# Mutating a minibinder against a carrier domain-containing protein

The target was a carrier domain-containing protein from Actinomycetes.

Target sequence: MTTIDTDEIQARVTSFIVDHLLGSESAGELDADSPLLEWGVLNSMNTARLLTFIREELHVSVPPTAITGRHFRSINTITSLVRSLLPTEVASA

Starting minibinder: SAKEFFKEFRSLARETIRKPGKNREKEIQELKSLVSTNLAMVEAAEKAKEDDPDPPLFKNLPRRDRKQLKADLKSLLKEVEEALQ

Every structure and outcome described here was computed, and none was measured in an experiment.

## Mutant 1: F9->L, L57->F and F58->H

F9->L lay in the binder's first helix, and L57->F and F58->H in a loop. The starting design could not be placed reliably on the target, so its contacts were unknown. In silico, affinity improved, and the mutant became the parent sequence.

Binder L9 rested on target M45. F57 lay against target T47, I67 and T68 and formed a backbone-to-backbone hydrogen bond with I67, while H58 only grazed target S44. F57 looked like an anchor, though the three mutations shared the credit.

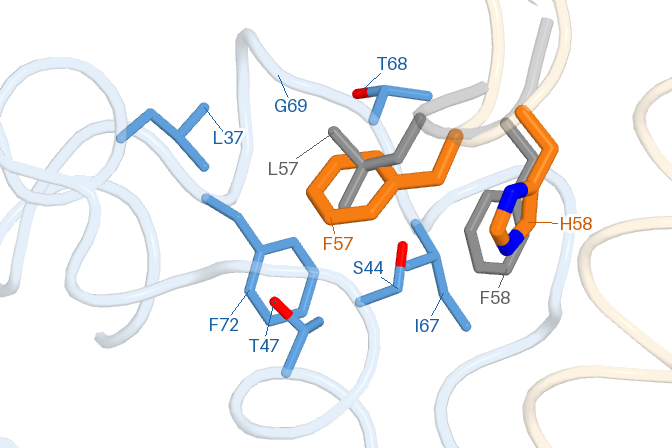
L57->F and F58->H near target S44, T47, I67 and T68, with old side chains gray, new ones orange and target residues blue. Each close-up shows one of several predicted models, with close polar atoms joined by dashes; the description keeps to bonds found in a majority of the models.

## Mutant 2: L34->I

Binder L34, in the second helix, sat against target A48 and R49. Given L34->I, the model expected greatly improved binding, and the mutation was kept.

I34 touched the same residues, so the contacts alone did not explain the gain. Isoleucine branches closer to the backbone and may have fitted this helical surface more snugly.

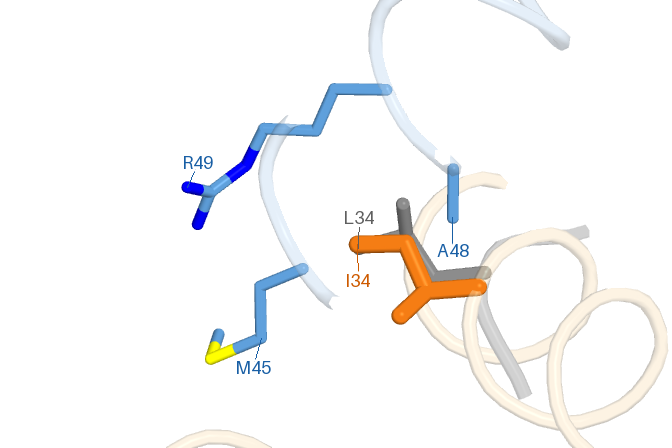
L34->I beside target M45, A48 and R49.

## Mutant 3: A40->W, M41->R and A44->F

In the binder's second helix, A40 had touched target P64, M41 target I67, and A44 target P64 and T65. Against the target, this mutant was predicted to perform far worse than the parent sequence.

No reliable complex emerged. The aromatic rings may have crowded target P64, or arginine may have brought charge into a nonpolar contact.

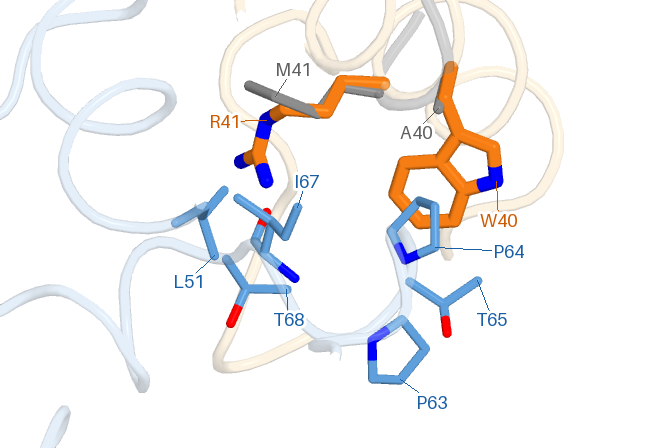
M41->R and A40->W, overlaid on the parent's pose, near target P64, T65 and I67.

## Mutant 4: I34->A

I34->A trimmed the binder side chain that covered target A48 and R49. As I read the prediction, this was a large loss for binding.

The model could no longer dock the binder with confidence. A methyl group was probably too small to fill the space, suggesting that nonpolar bulk here helped hold the interface together.

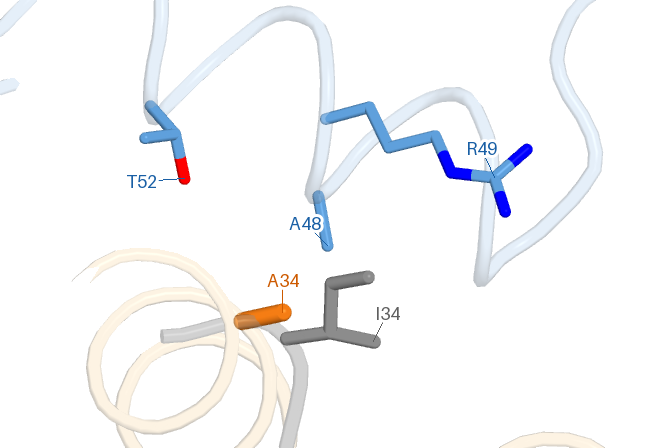
I34->A opposite target A48, R49 and T52.

## Mutant 5: A44->W

Binder A44 lay against target P64 and T65. Applied to this binder, A44->W was predicted to be detrimental to binding.

Tryptophan reached the same residues and found no new partner. I suspect the site offered little room for so large a ring.

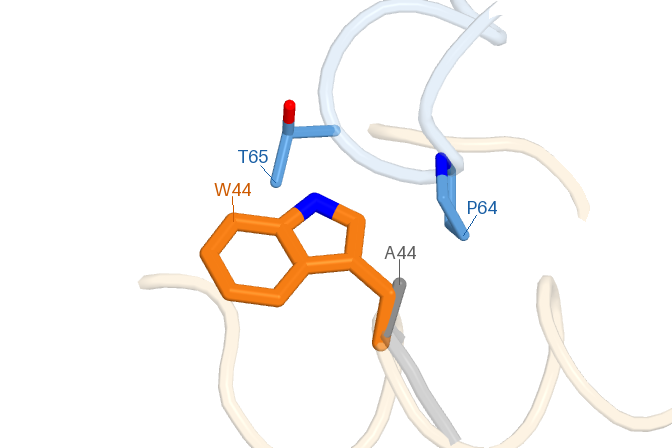
A44->W next to target P64 and T65.

## Mutant 6: E4->A and S33->D

Binder E4, in the first helix, had no lasting target contact, whereas S33, in the second, hydrogen-bonded to target T52 and R55. Computed affinity rose over that of the parent sequence, and both mutations were carried forward.

A4 also stayed off the target, while D33 formed a salt bridge with target R55. Charge pairing was a plausible explanation, but alanine could also have helped by stabilizing the first helix.

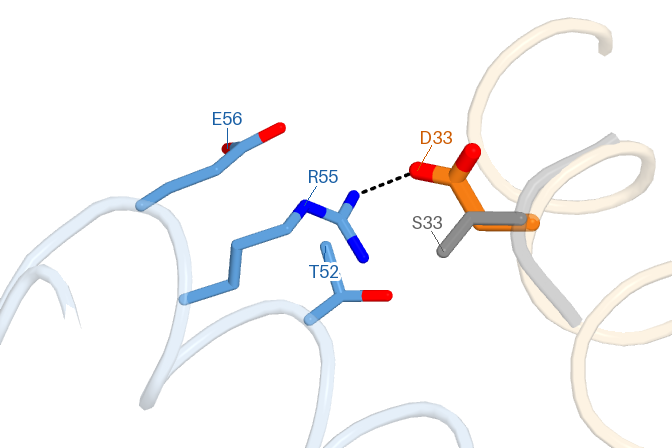
S33->D facing target T52, R55 and E56.

## Mutant 7: A44->T and D54->E

Binder A44 had met target P64 and T65. In the binder loop, D54 had nestled against target T68 and R70, hydrogen-bonding to T68 and the R70 backbone. With both mutations, the model expected sharply diminished binding.

T44 only brushed target P64, and E54 kept contact with R70 but lost the hydrogen bonds. Binder N38 gained contact with target S44, but F57 lost its backbone bond to target I67. The longer acid may have displaced the loop, though threonine could also have contributed.

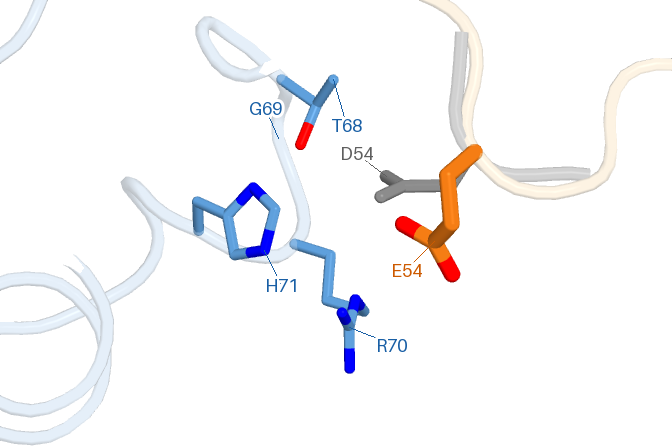
D54->E alongside target T68, G69, R70 and H71.

## Mutant 8: D33->N

D33->N removed the binder charge that paired with target R55. In the model, the mutant performed about on par with the parent sequence, which kept D33.

N33 made only glancing contact with target T52, R55 and E56. The salt bridge therefore seemed dispensable, which weakened it as the explanation for mutant 6.

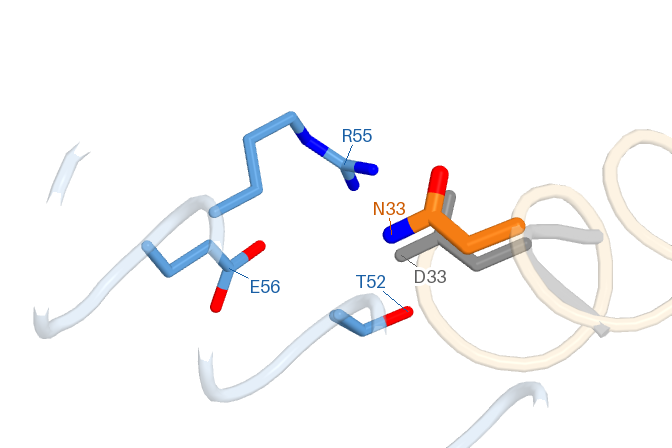
D33->N near target T52, R55 and E56.

## Mutant 9: L12->F, D33->A and M41->R

Binder L12, in the first helix, had skimmed target M45 and R49, D33 had paired with target R55, and M41 had leaned on target I67. To my eye, the prediction showed a heavy loss for binding.

There was no trustworthy pose to inspect. M41->R was a suspect, since mutant 3 had also carried it, but it was never tried alone.

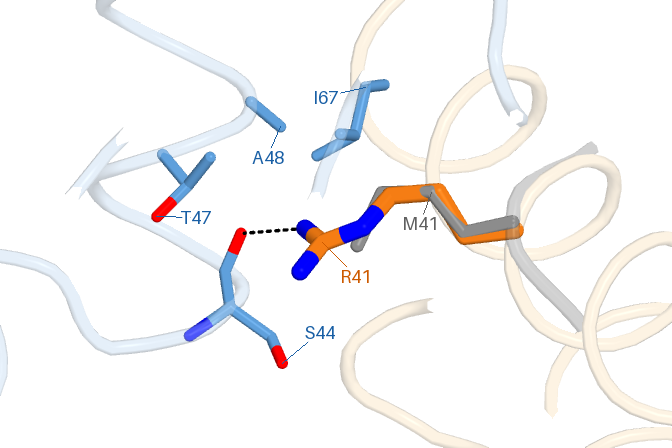
M41->R among target S44, T47, A48 and I67.

## Mutant 10: D33->S and P56->R

D33->S removed the binder's salt bridge to target R55, and P56->R replaced a loop proline in light contact with target P64, I67 and T68. Together they were predicted to be highly detrimental.

The binder shifted, with S33 hydrogen-bonding to target T52 and R56 reaching target L37. Binder A44 left target T65, and F57 lost both target T68 and its backbone bond to I67. Serine had served at position 33 in earlier parents, so I suspect the loop needed proline's rigidity.

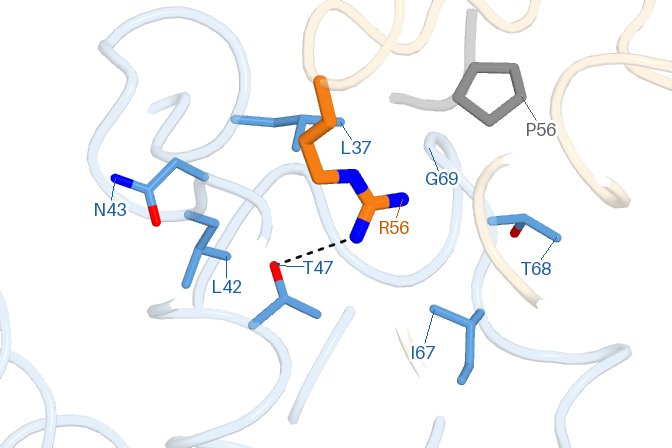
P56->R near target L37, I67 and T68, with the parent binder overlaid on the new pose.

## Mutant 11: E8->D, A44->M and F57->N

Binder E8, in the first helix, had touched target M45, and A44 target P64 and T65. F57 had covered target T47, I67 and T68. In silico, affinity fell steeply relative to the parent sequence.

The model settled on no convincing complex. Swapping the loop's aromatic ring for a small amide was a likely cause, although the other mutations could not be excluded.

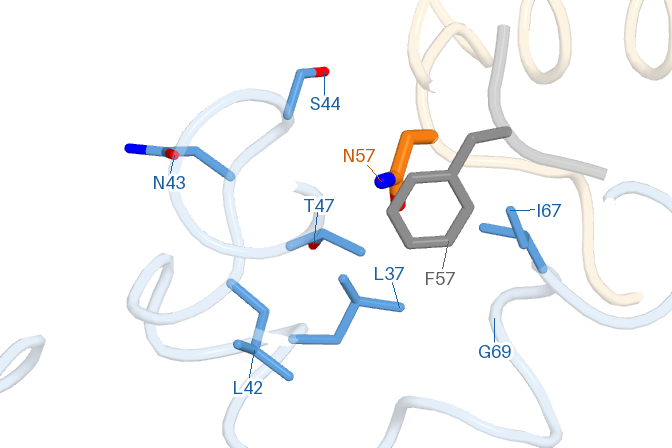
F57->N near target L42, S44, T47 and I67.

## Mutant 12: E8->K and F57->Y

E8->K reversed a binder charge beside target M45, and F57->Y added a hydroxyl to the ring lying on target T47, I67 and T68. Given these mutations, the model expected improved binding, and this became the parent sequence.

K8 made no persistent contact. Y57 kept the old interactions, added packing against target S44 and F72, and hydrogen-bonded to target T47 and the L42 backbone. Binder M41 also reached T47. Tyrosine probably suited a nonpolar site edged with polar groups, though its effect was not isolated.

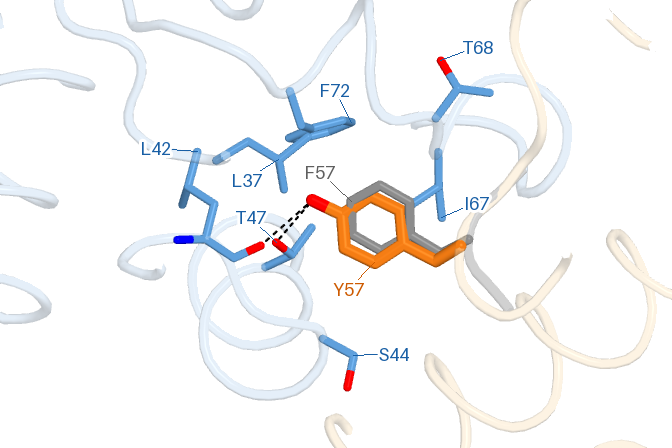
F57->Y among target L42, S44, T47, I67 and F72.

## Mutant 13: Y57->H

Y57->H shrank the binder ring that reached target L42, S44, T47, I67, T68 and F72. Against the target, the modelled mutant performed worse than the parent sequence.

H57 kept the backbone bond to target I67 and hydrogen-bonded to S44, but tyrosine's other interactions vanished, and binder M41 lost target T47. Histidine was probably too short and polar to fill the site.

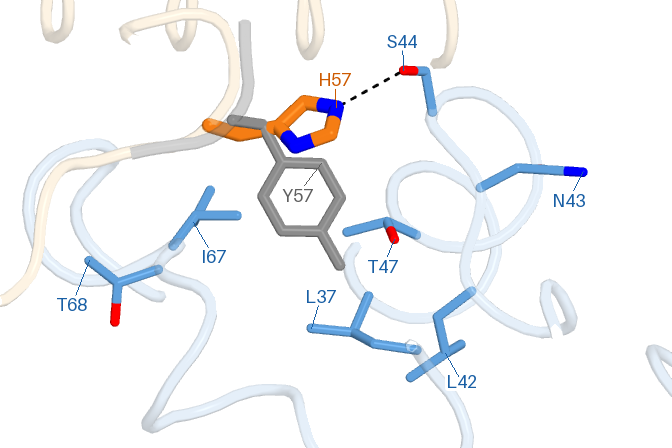
Y57->H beside target L42, S44, T47 and I67.

## Mutant 14: F5->S and H58->Y

Binder F5, in the first helix, had rested on target M45, while H58 had just reached target S44. I read the computed result as a major loss for binding.

S5 and Y58 each merely grazed target S44, and both binder M41 and Y57 lost their hold on target T47. Uncovering M45 may have loosened the wider interface, though Y58 could also have disturbed the loop.

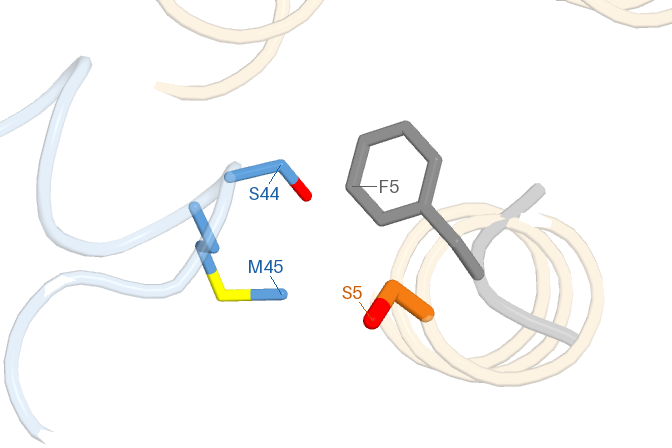
F5->S by target S44 and M45.

## Mutant 15: F5->E and T37->K

Binder F5 had covered target M45, and T37, in the second helix, had sat on target A48. These mutations were predicted to harm binding.

E5 traded M45 for contact with target N43 and hydrogen bonds to S44. K37 touched target A48 and L51 but brought its positive charge near R55. Binder D33 gained a hydrogen bond to target T52, and N38 and M41 met target S44. The added contacts apparently could not offset lost nonpolar packing, charge repulsion or both.

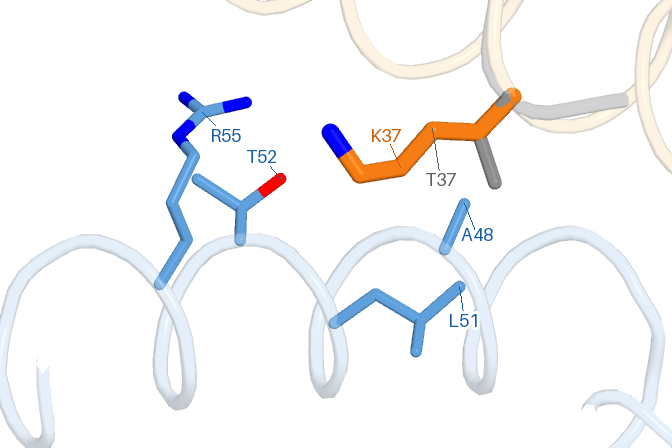
T37->K opposite target A48, L51, T52 and R55.

## Mutant 16: T37->I and A40->Y

Binder T37 had touched target A48, and A40 target P64. With both enlarged, computed affinity declined relative to the parent sequence.

I37 added target L51 and Y40 stayed on P64, while binder D33 and N38 gained packing against target T52 and S44, respectively. The contacts did not explain the decline, though crowding at P64 was possible.

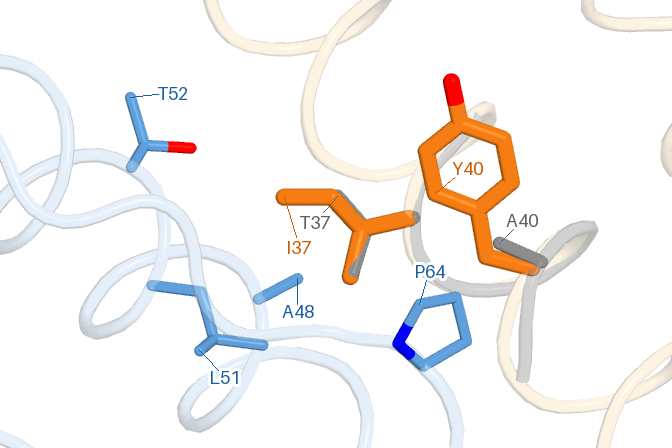
T37->I and A40->Y facing target A48, L51, T52 and P64.

## Mutant 17: D54->W and P56->F

In the binder loop, D54 had hydrogen-bonded to target T68 and the R70 backbone, and P56 had brushed target I67 and T68. With aromatics at both positions, the model expected much weaker binding.

The binder's placement became uncertain. As in mutants 7 and 10, the loop may have depended on the short acid, the rigid proline or both.

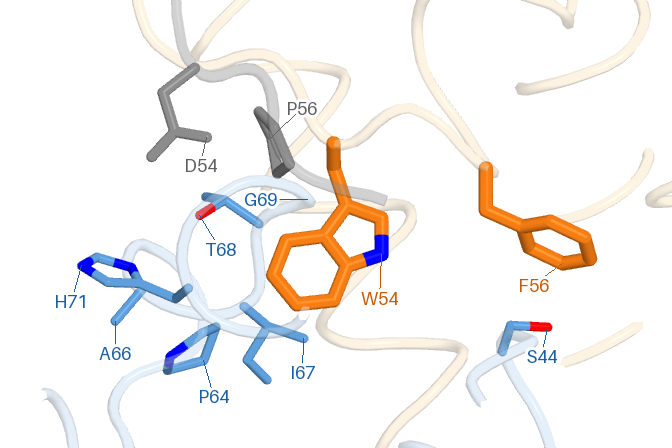
D54->W and P56->F, overlaid on the parent's pose, near target P64, I67, T68 and G69.

## Mutant 18: F5->Y and D33->S

Binder F5 had lain on target M45, and D33 had paired with target R55, close to the like-charged E56. This mutant was predicted to perform far worse than the parent sequence.

Y5 moved from M45 to target N43, while S33 touched target T52 and hydrogen-bonded to it and R55. Since earlier parents had carried S33, I suspect the departure from M45, a feature of every replacement of F5.

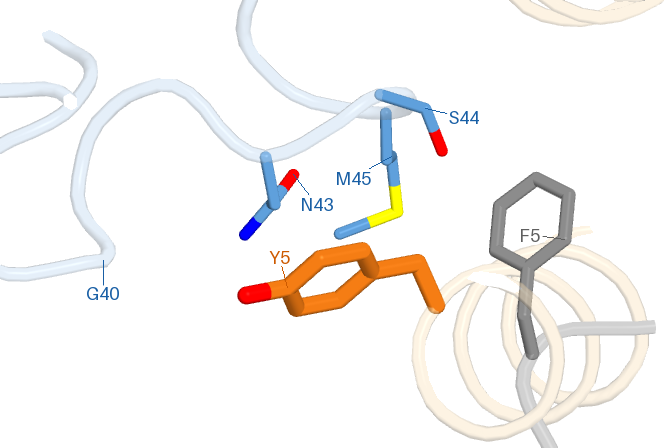
F5->Y near target N43, S44 and M45.

## The best design and what the target wants

Mutant 12 was the best design, with predicted binding far better than at the start. It carried E4->A, E8->K, F9->L, S33->D, L34->I, L57->Y and F58->H.

Final sequence: SAKAFFKKLRSLARETIRKPGKNREKEIQELKDIVSTNLAMVEAAEKAKEDDPDPPYHKNLPRRDRKQLKADLKSLLKEVEEALQ

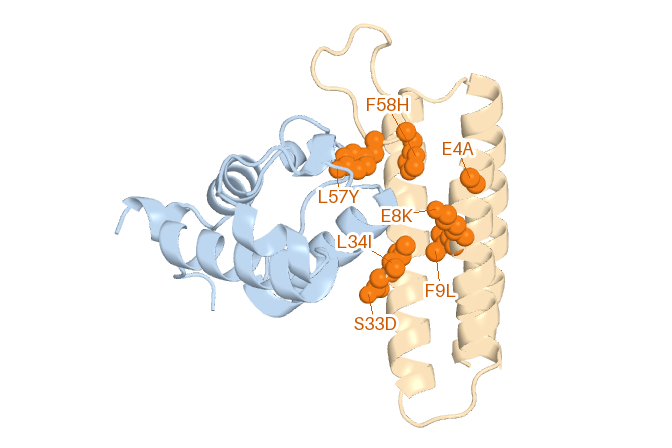
The final complex, with the target pale blue, the binder pale orange and side chains that differ from the start as orange spheres.

In this confidently modelled interface, the predictions favored nonpolar side chains at the center: binder F5 and L9 on target M45, I34 on target M45, A48 and R49, and M41 on target T47 and I67. Position 34 gave the cleanest evidence, with isoleucine far ahead of leucine and alanine. Nearby, binder T37 met target A48, and N38 hydrogen-bonded to target S44.

In the binder loop, they favored Y57, which combined aromatic packing with hydrogen bonds to target L42, T47 and I67. Less directly, they supported keeping binder P56, and D54 against target T68 and R70. Binder position 33 accepted aspartate or asparagine.

The predictions argued against shrinking binder residues 34 or 57, or placing bulk at 44. On the weaker evidence of combined mutations, they also disfavored large rings at 40, positive charge at 37 or 41, and any replacement that drew residue 5 away from target M45.